Reading the interface between a minibinder and Para-Rep C2

The target is the endonuclease domain of Para-Rep C2, a CRESS-DNA virus Rep protein from Milk vetch dwarf C2 alphasatellite.

Target sequence: MASKRWCFTLNYKTALERETFISLFSRDELNYFVCGDEIAPTTGQKHLQGYVSMKKLIRLGGLKKKFGSIAHWEIAKGDDFQNRDYCTKETLIAEIGAP

Its site includes a helical face bearing Leu16, Glu17, Thr20, Ser23 and Leu24, the polar loop from Ser26 to Glu29, and a patch from Lys66 to Ile70.

The starting minibinder has 72 residues: MRIPTPDEALESMSPEAAEAAFRQLLGEPDPDAAELARLLRRGVRSPEGRERFIRVFRRLAMKVLERYRAAQ

Modelled complex:
Amino acid sequence: MASKRWCFTLNYKTALERETFISLFSRDELNYFVCGDEIAPTTGQKHLQGYVSMKKLIRLGGLKKKFGSIAHWEIAKGDDFQNRDYCTKETLIAEIGAP
Amino acid sequence: MRIPTPDEALESMSPEAAEAAFRQLLGEPDPDAAELARLLRRGVRSPEGRERFIRVFRRLAMKVLERYRAAQ
């Protein structure tokens, strides 16, 4: 299934890993991008919680080609504002565009 | 922050800084880092040029990710 709007999560260990993944996103290809940094309360696992609205429809295979296979992707349900609220419930570390 | 976004790189990064940064991050010279420097030197003015720049940049960044995760 194709969508313009996707949520992602990425487990990571180092700041370089986190920043390198964020560096894959270009304002040329997207309408909106927001990402927060979270810590799972049970395990202490650090992860990104993000949302992207692409300019063009894309399937999961296309996302993996552009952004690699290390993140988990789901088609977003809510609007840009609802997803921004969800992704930034702990922190806001990156944002491109506006909802 | 060690790696700029492709947008930041296009706006402010020198060809030499871009090539040196990826060489350091990958631990060896990479043909894509040389290509990125050539694109910056030439200037990225067309939509096709921007698309190529983003593609090359993303390929380098994914190599960095793979190297870092493999080292874990």

All structures and outcomes here are predictions, with no laboratory measurement behind them. Each mutant is built from and compared with the best design so far, and its substitutions are discarded unless stated otherwise. Substituted residues always belong to the binder, and the partners they contact belong to the target.

What does M1E do? The binder's Met1 sits in its opening loop, with no lasting target contact.

Result: The substitution is predicted to be harmless. Glu1 only grazes target Leu16, which suggests that this position contributes little.

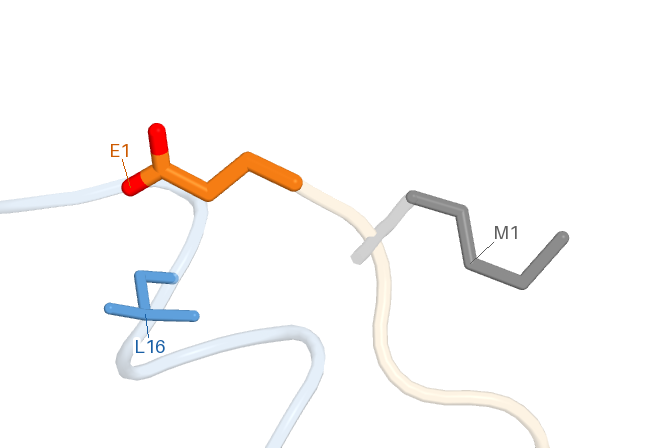
M1E near target Leu16, with the old binder overlaid on the new pose; close-ups show old side chains in gray, new ones in orange and target residues in blue. In every panel, a dashed line is a polar contact in that particular model; the description keeps to bonds found in a majority of the models.

How do M62Y and Y68M fare together? In the binder's fourth helix, Met62 rests against target Leu24 and Phe67, and Tyr68 against Leu16.

Result: The pair is predicted to be harmful. The mutant cannot be placed reliably on the target, so contacts offer no explanation and neither substitution can be singled out.

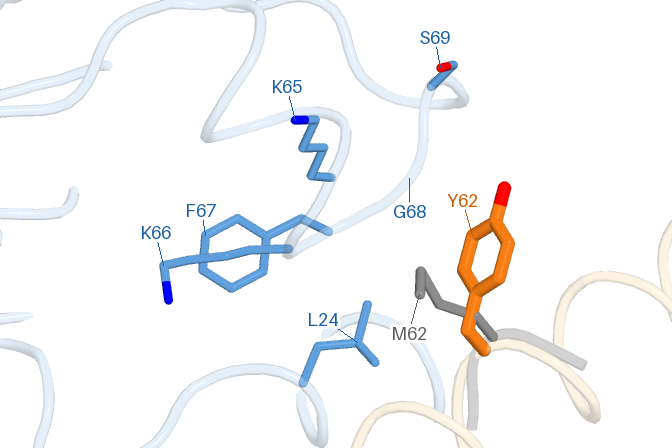
M62Y with target Leu24 and Lys65 through Ser69.

What happens with P6A and M62E? Pro6, in the binder's first helix, touches target Ser26, while Met62 meets Leu24 and Phe67.

Result: This mutant is predicted to diminish binding. Ala6 forms a backbone-to-backbone hydrogen bond with target Ser23, and Glu62 bonds to the backbone of target Gly68. Losing methionine's nonpolar contacts may outweigh these gains, though the two effects are not separated.

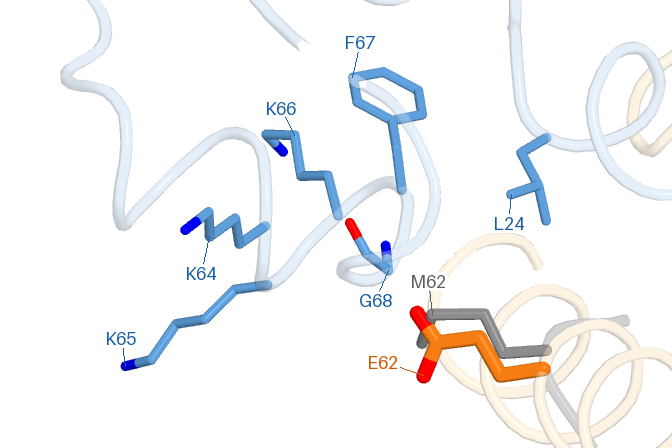
M62E with target Leu24 and Lys64 through Gly68.

What about M62T with L65I? Near Met62 and its partners Leu24 and Phe67, binder Leu65 lies against target Glu17, Thr20, Phe21 and Ile70.

Result: The combination is predicted to be harmful. Thr62 only brushes Phe67 and Gly68, and Ile65 keeps all of leucine's partners except Glu17. Both new side chains branch near the backbone, which may limit their reach or strain the helix.

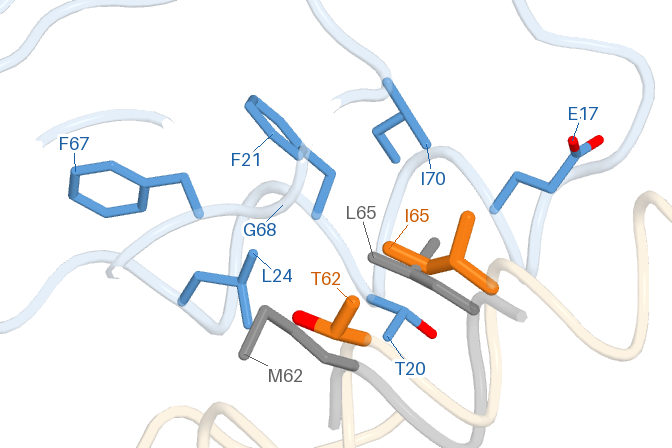
L65I and M62T among target Glu17, Thr20, Phe21, Leu24, Phe67 and Ile70.

How does the first helix respond to P6A and D7E? Pro6 touches target Ser26. Asp7 hydrogen-bonds to Ser26 and the Arg27 backbone and forms a salt bridge with Arg27, close to the like-charged Asp28.

Result: Together they are predicted to be harmless. Ala6 has no stable partner, and Glu7 loses the salt bridge but retains the hydrogen bonds, perhaps enough to hold the target loop.

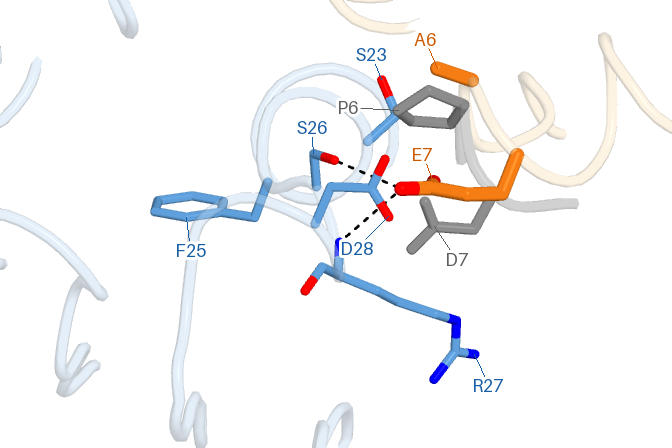
D7E and P6A beside target Ser23, Ser26, Arg27 and Asp28.

What follows from I54L and Y68E? Toward opposite ends of the fourth helix, Ile54 contacts target Ser26 and Asp28, and Tyr68 contacts Leu16.

Result: The pair is predicted to boost binding greatly, and this mutant becomes the best design so far. Leu54 meets Ser26 and Glu29, while Glu68 hydrogen-bonds to Thr14 and lies along Thr14, Leu16 and Glu17. Binder Phe57 and Val64 also gain contacts, although Asp7 loses its hydrogen bonds. The fourth helix may sit better overall, but this comparison cannot divide the credit.

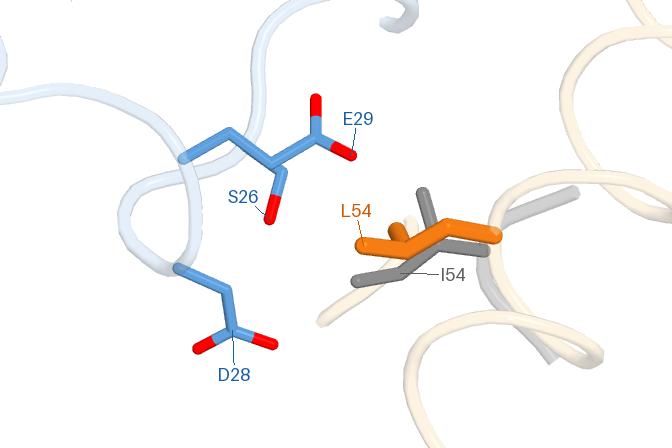
I54L beside target Ser26, Asp28 and Glu29.

What do L54E and R69F do? Leu54 touches target Ser26 and Glu29. Farther along the helix, Arg69 forms a salt bridge with Glu17, hydrogen-bonds to the Asn11 backbone and touches Ile70.

Result: They are predicted to be very harmful. Glu54 brings negative charge close to target Asp28, whose salt bridge with binder Arg50 disappears. Phe69 touches Leu10, Glu17 and Ile70 but cannot make arginine's polar bonds, and binder Glu68 now sits close to the like charge of Glu17. Repulsion at either end could contribute.

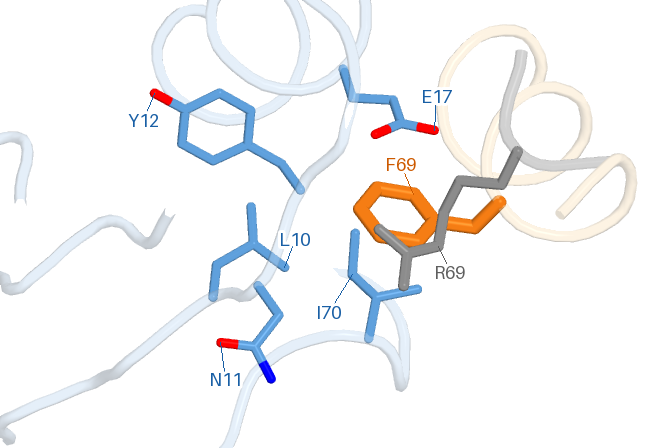
R69F with target Leu10, Asn11, Tyr12, Glu17 and Ile70.

How does L65R fare? Leu65, in the fourth helix, now nestles against target Glu17, Thr20 and Ile70.

Result: The substitution is predicted to diminish binding sharply. No trustworthy pose emerges to show why, but a long, charged side chain plausibly fits poorly against the nonpolar surfaces of Thr20 and Ile70.

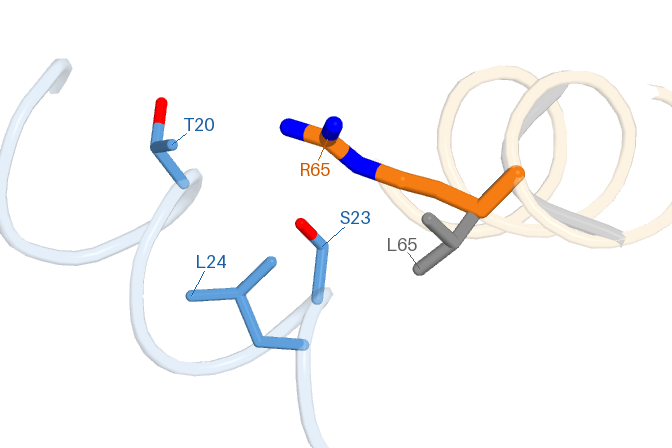
L65R with target Thr20, Ser23 and Leu24, the old binder overlaid on the new pose.

What is the effect of E68T? Glu68 hydrogen-bonds to target Thr14 and also touches Leu16 and Glu17.

Result: This change is predicted to be very harmful. Thr68 keeps only Leu16, and binder Gln72 loses a hydrogen bond to Glu17. Threonine is probably too short to reach Thr14, suggesting that glutamate's length and polar tip both matter.

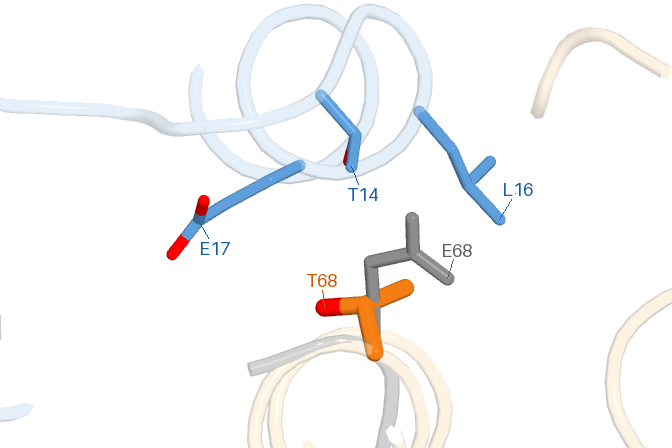
E68T beside target Thr14, Leu16 and Glu17.

What does I3T do in the opening loop? Ile3 leans against target Glu19 and Thr20.

Result: It is predicted to be helpful and is carried forward. Thr3 hydrogen-bonds to Thr20 and touches both Thr20 and Ser23. Its hydroxyl probably suits these small polar neighbors.

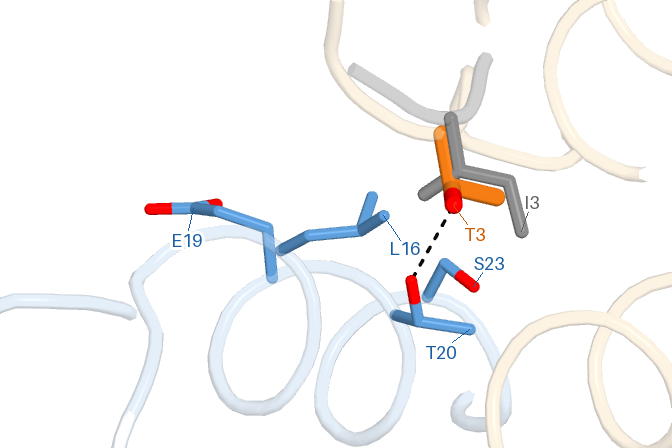
I3T with target Leu16, Glu19, Thr20 and Ser23.

How about V64I? Val64, in the fourth helix, contacts target Leu16 and Thr20.

Result: The extra carbon is predicted to be harmless, with no advantage. Although contacts shift elsewhere, Ile64 keeps the same partners, so either nonpolar side chain seems to serve.

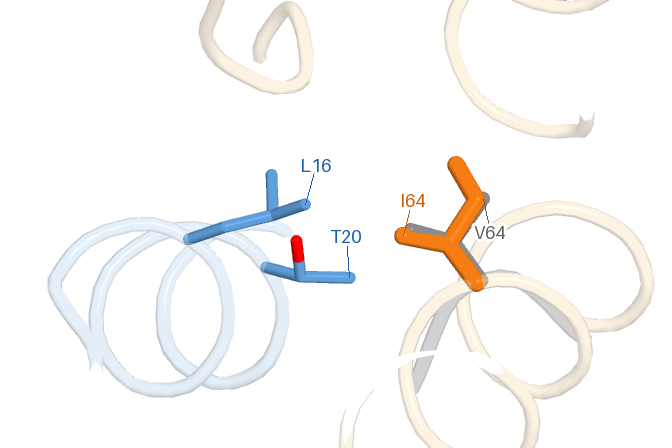
V64I beside target Leu16 and Thr20.

What happens when T3I accompanies P6A? Thr3 hydrogen-bonds to target Thr20, and both Thr3 and Pro6 now touch Ser23.

Result: This mutant is predicted to boost binding and becomes the best design so far. Ile3 contacts Leu16, Glu19 and Thr20, the Ala6 backbone hydrogen-bonds to that of Ser23, and binder Asp7 regains its bond to Ser26. Only Ala6 distinguishes this design from the earlier I54L and Y68E mutant, so it accounts for the net gain over that design. A likely reason is that alanine has the backbone NH that proline lacks, though the bond did not form when P6A came with D7E.

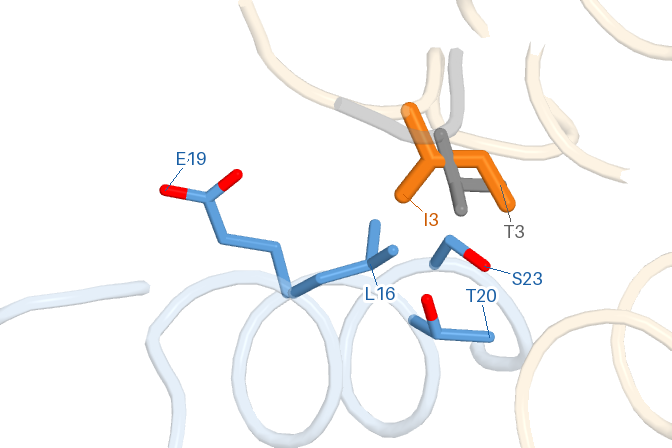
T3I with target Leu16, Glu19, Thr20 and Ser23.

What does the charge reversal E11R do? Glu11, in the first helix, forms a salt bridge with target Arg27.

Result: The reversal is predicted to be harmless. Arg11 finds no lasting partner, which suggests that this salt bridge is dispensable.

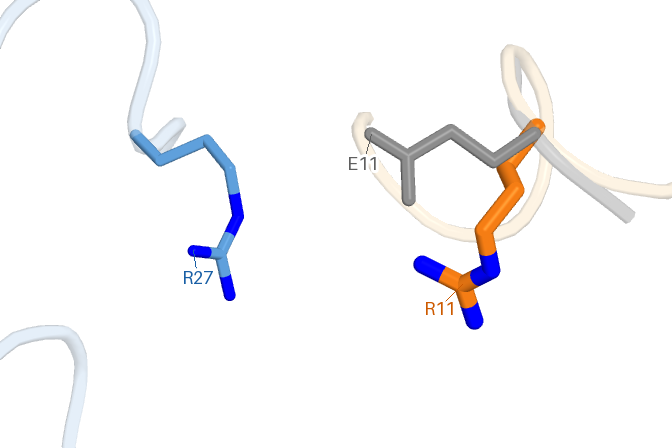
E11R near target Arg27.

How does D7E fare alone? Asp7 fits against target Ser26 and Arg27, with hydrogen bonds to both and a salt bridge to Arg27.

Result: Here the substitution is predicted to diminish binding. Glu7 merely skims those residues, and binder Ala6 loses its bond to Ser23. The longer side chain may displace the first helix from a close fit that the starting design, which tolerated D7E with P6A, did not have.

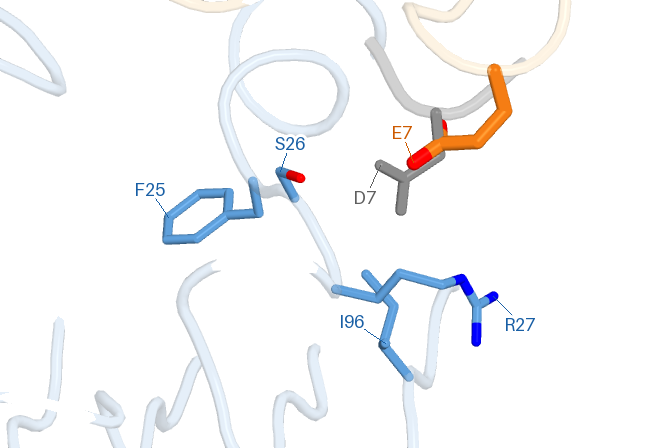
D7E with target Phe25, Ser26, Arg27 and Ile96.

What comes of M62K and Q72N? Met62 touches target Leu24, Phe67 and Gly68, while Gln72, at the binder's tail, touches Lys13 and hydrogen-bonds to Glu17.

Result: The pair is predicted to be harmless. Lys62 hydrogen-bonds to the backbone of target Lys65, and Asn72 touches Thr14 and makes a backbone hydrogen bond to Lys13. The new contacts may roughly offset the lost ones.

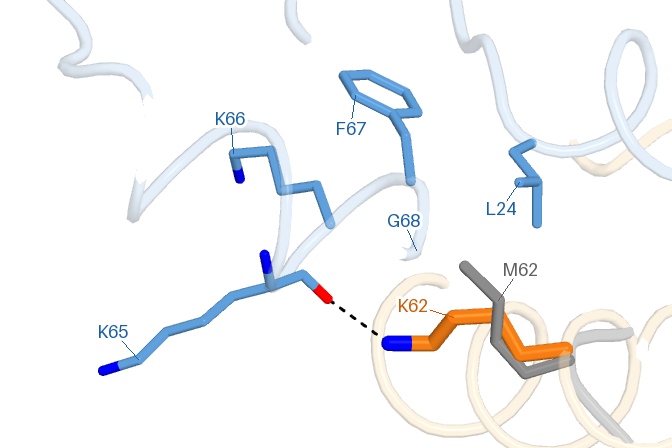
M62K with target Leu24 and Lys65 through Gly68.

What if D7E and E11R are combined? Asp7 and Glu11 both form salt bridges with target Arg27, and Asp7 also hydrogen-bonds to Ser26 and the Arg27 backbone.

Result: The combination is predicted to be harmful. Glu7 sits near the like-charged Asp28, Arg11 has no stable contact, and binder Ala6 again loses its backbone bond. Judging by the single substitutions, D7E is the likelier cause.

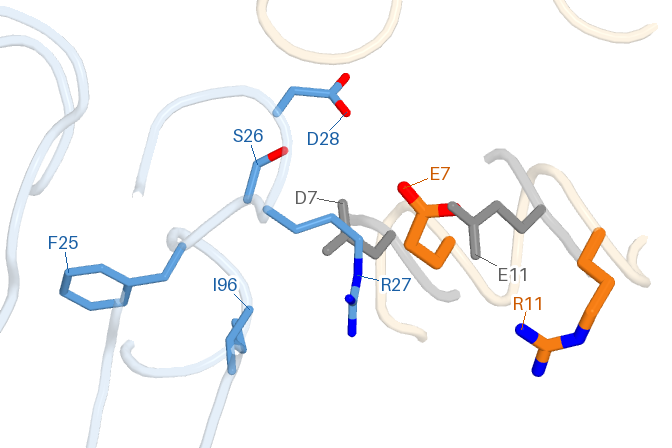
D7E and E11R with target Phe25 through Asp28 and Ile96.

How do R2E and E11D fare? Arg2, in the opening loop, lightly brushes target Glu19, and Glu11 pairs with Arg27.

Result: This mutant is predicted to diminish binding severely. Its placement is too uncertain for contacts to explain the loss. Repulsion between binder Glu2 and target Glu19 is conceivable, but neither substitution is tested alone.

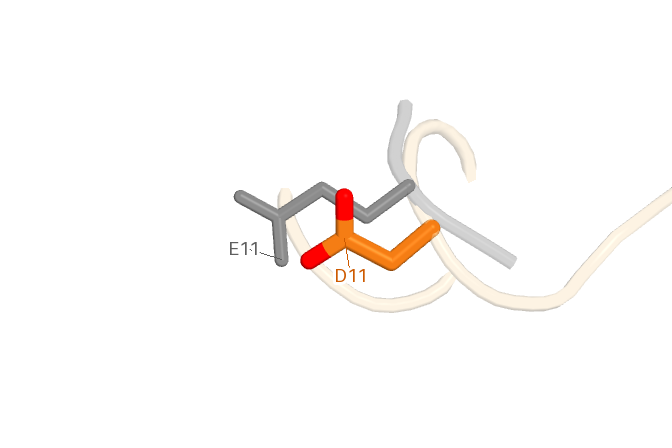
E11D with the old binder overlaid on the new pose and no target residue near enough to draw.

What does L65Y do? Leu65 faces target Glu17, Thr20 and Ile70 from the fourth helix.

Result: The substitution is predicted to be slightly helpful and is kept. Tyr65 has the same partners, while binder Met62 trades target Phe67 for Ile70. The ring may cover this surface a little better, though the contacts give no clear reason.

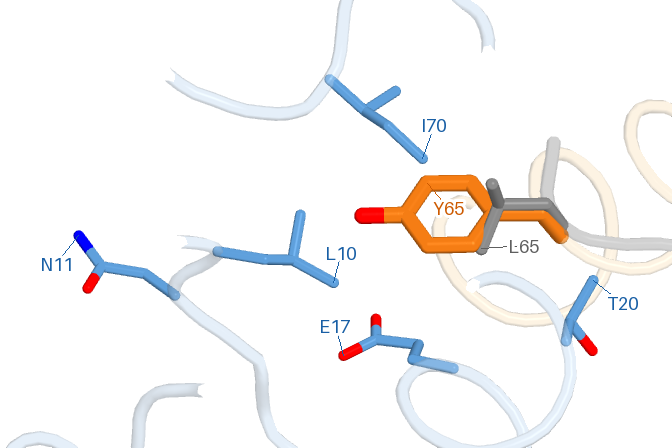
L65Y among target Leu10, Asn11, Glu17, Thr20 and Ile70.

The best design overall carries P6A, I54L, L65Y and Y68E. Together they are predicted to boost binding greatly over the start, with a confidently modelled interface.

Final sequence: MRIPTADEALESMSPEAAEAAFRQLLGEPDPDAAELARLLRRGVRSPEGRERFLRVFRRLAMKVYERERAAQ

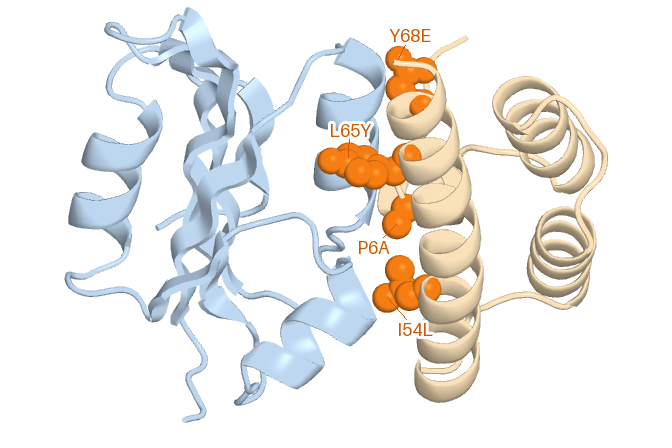
The whole final complex, with the target in pale blue, the binder in pale orange and side chains that differ from the start as orange spheres.

For this target, the predictions favor a binder whose fourth helix spans the site, with leucine at 54 against target Ser26 and Glu29, a bulky uncharged residue at 65 against Thr20 and Ile70, and glutamate at 68 reaching Thr14. Binder Arg50, Arg58 and Arg69 face the target's acidic Asp28, Glu29 and Glu17, and no mutant replacing Met62 does better. Near the binder's N-terminus, the favored arrangement is isoleucine or threonine at 3, alanine at 6 for a backbone bond to target Ser23, and a short aspartate at 7 for Ser26 and Arg27. Binder positions 1, 11 and 64 allow some variation.

The predictions argue against arginine at 65, threonine at 68, and glutamate at 7 once the first helix is closely seated. Less certainly, because the evidence comes from paired substitutions, they also disfavor placing acidic residues beside the target's own, or giving up the arginines that face them.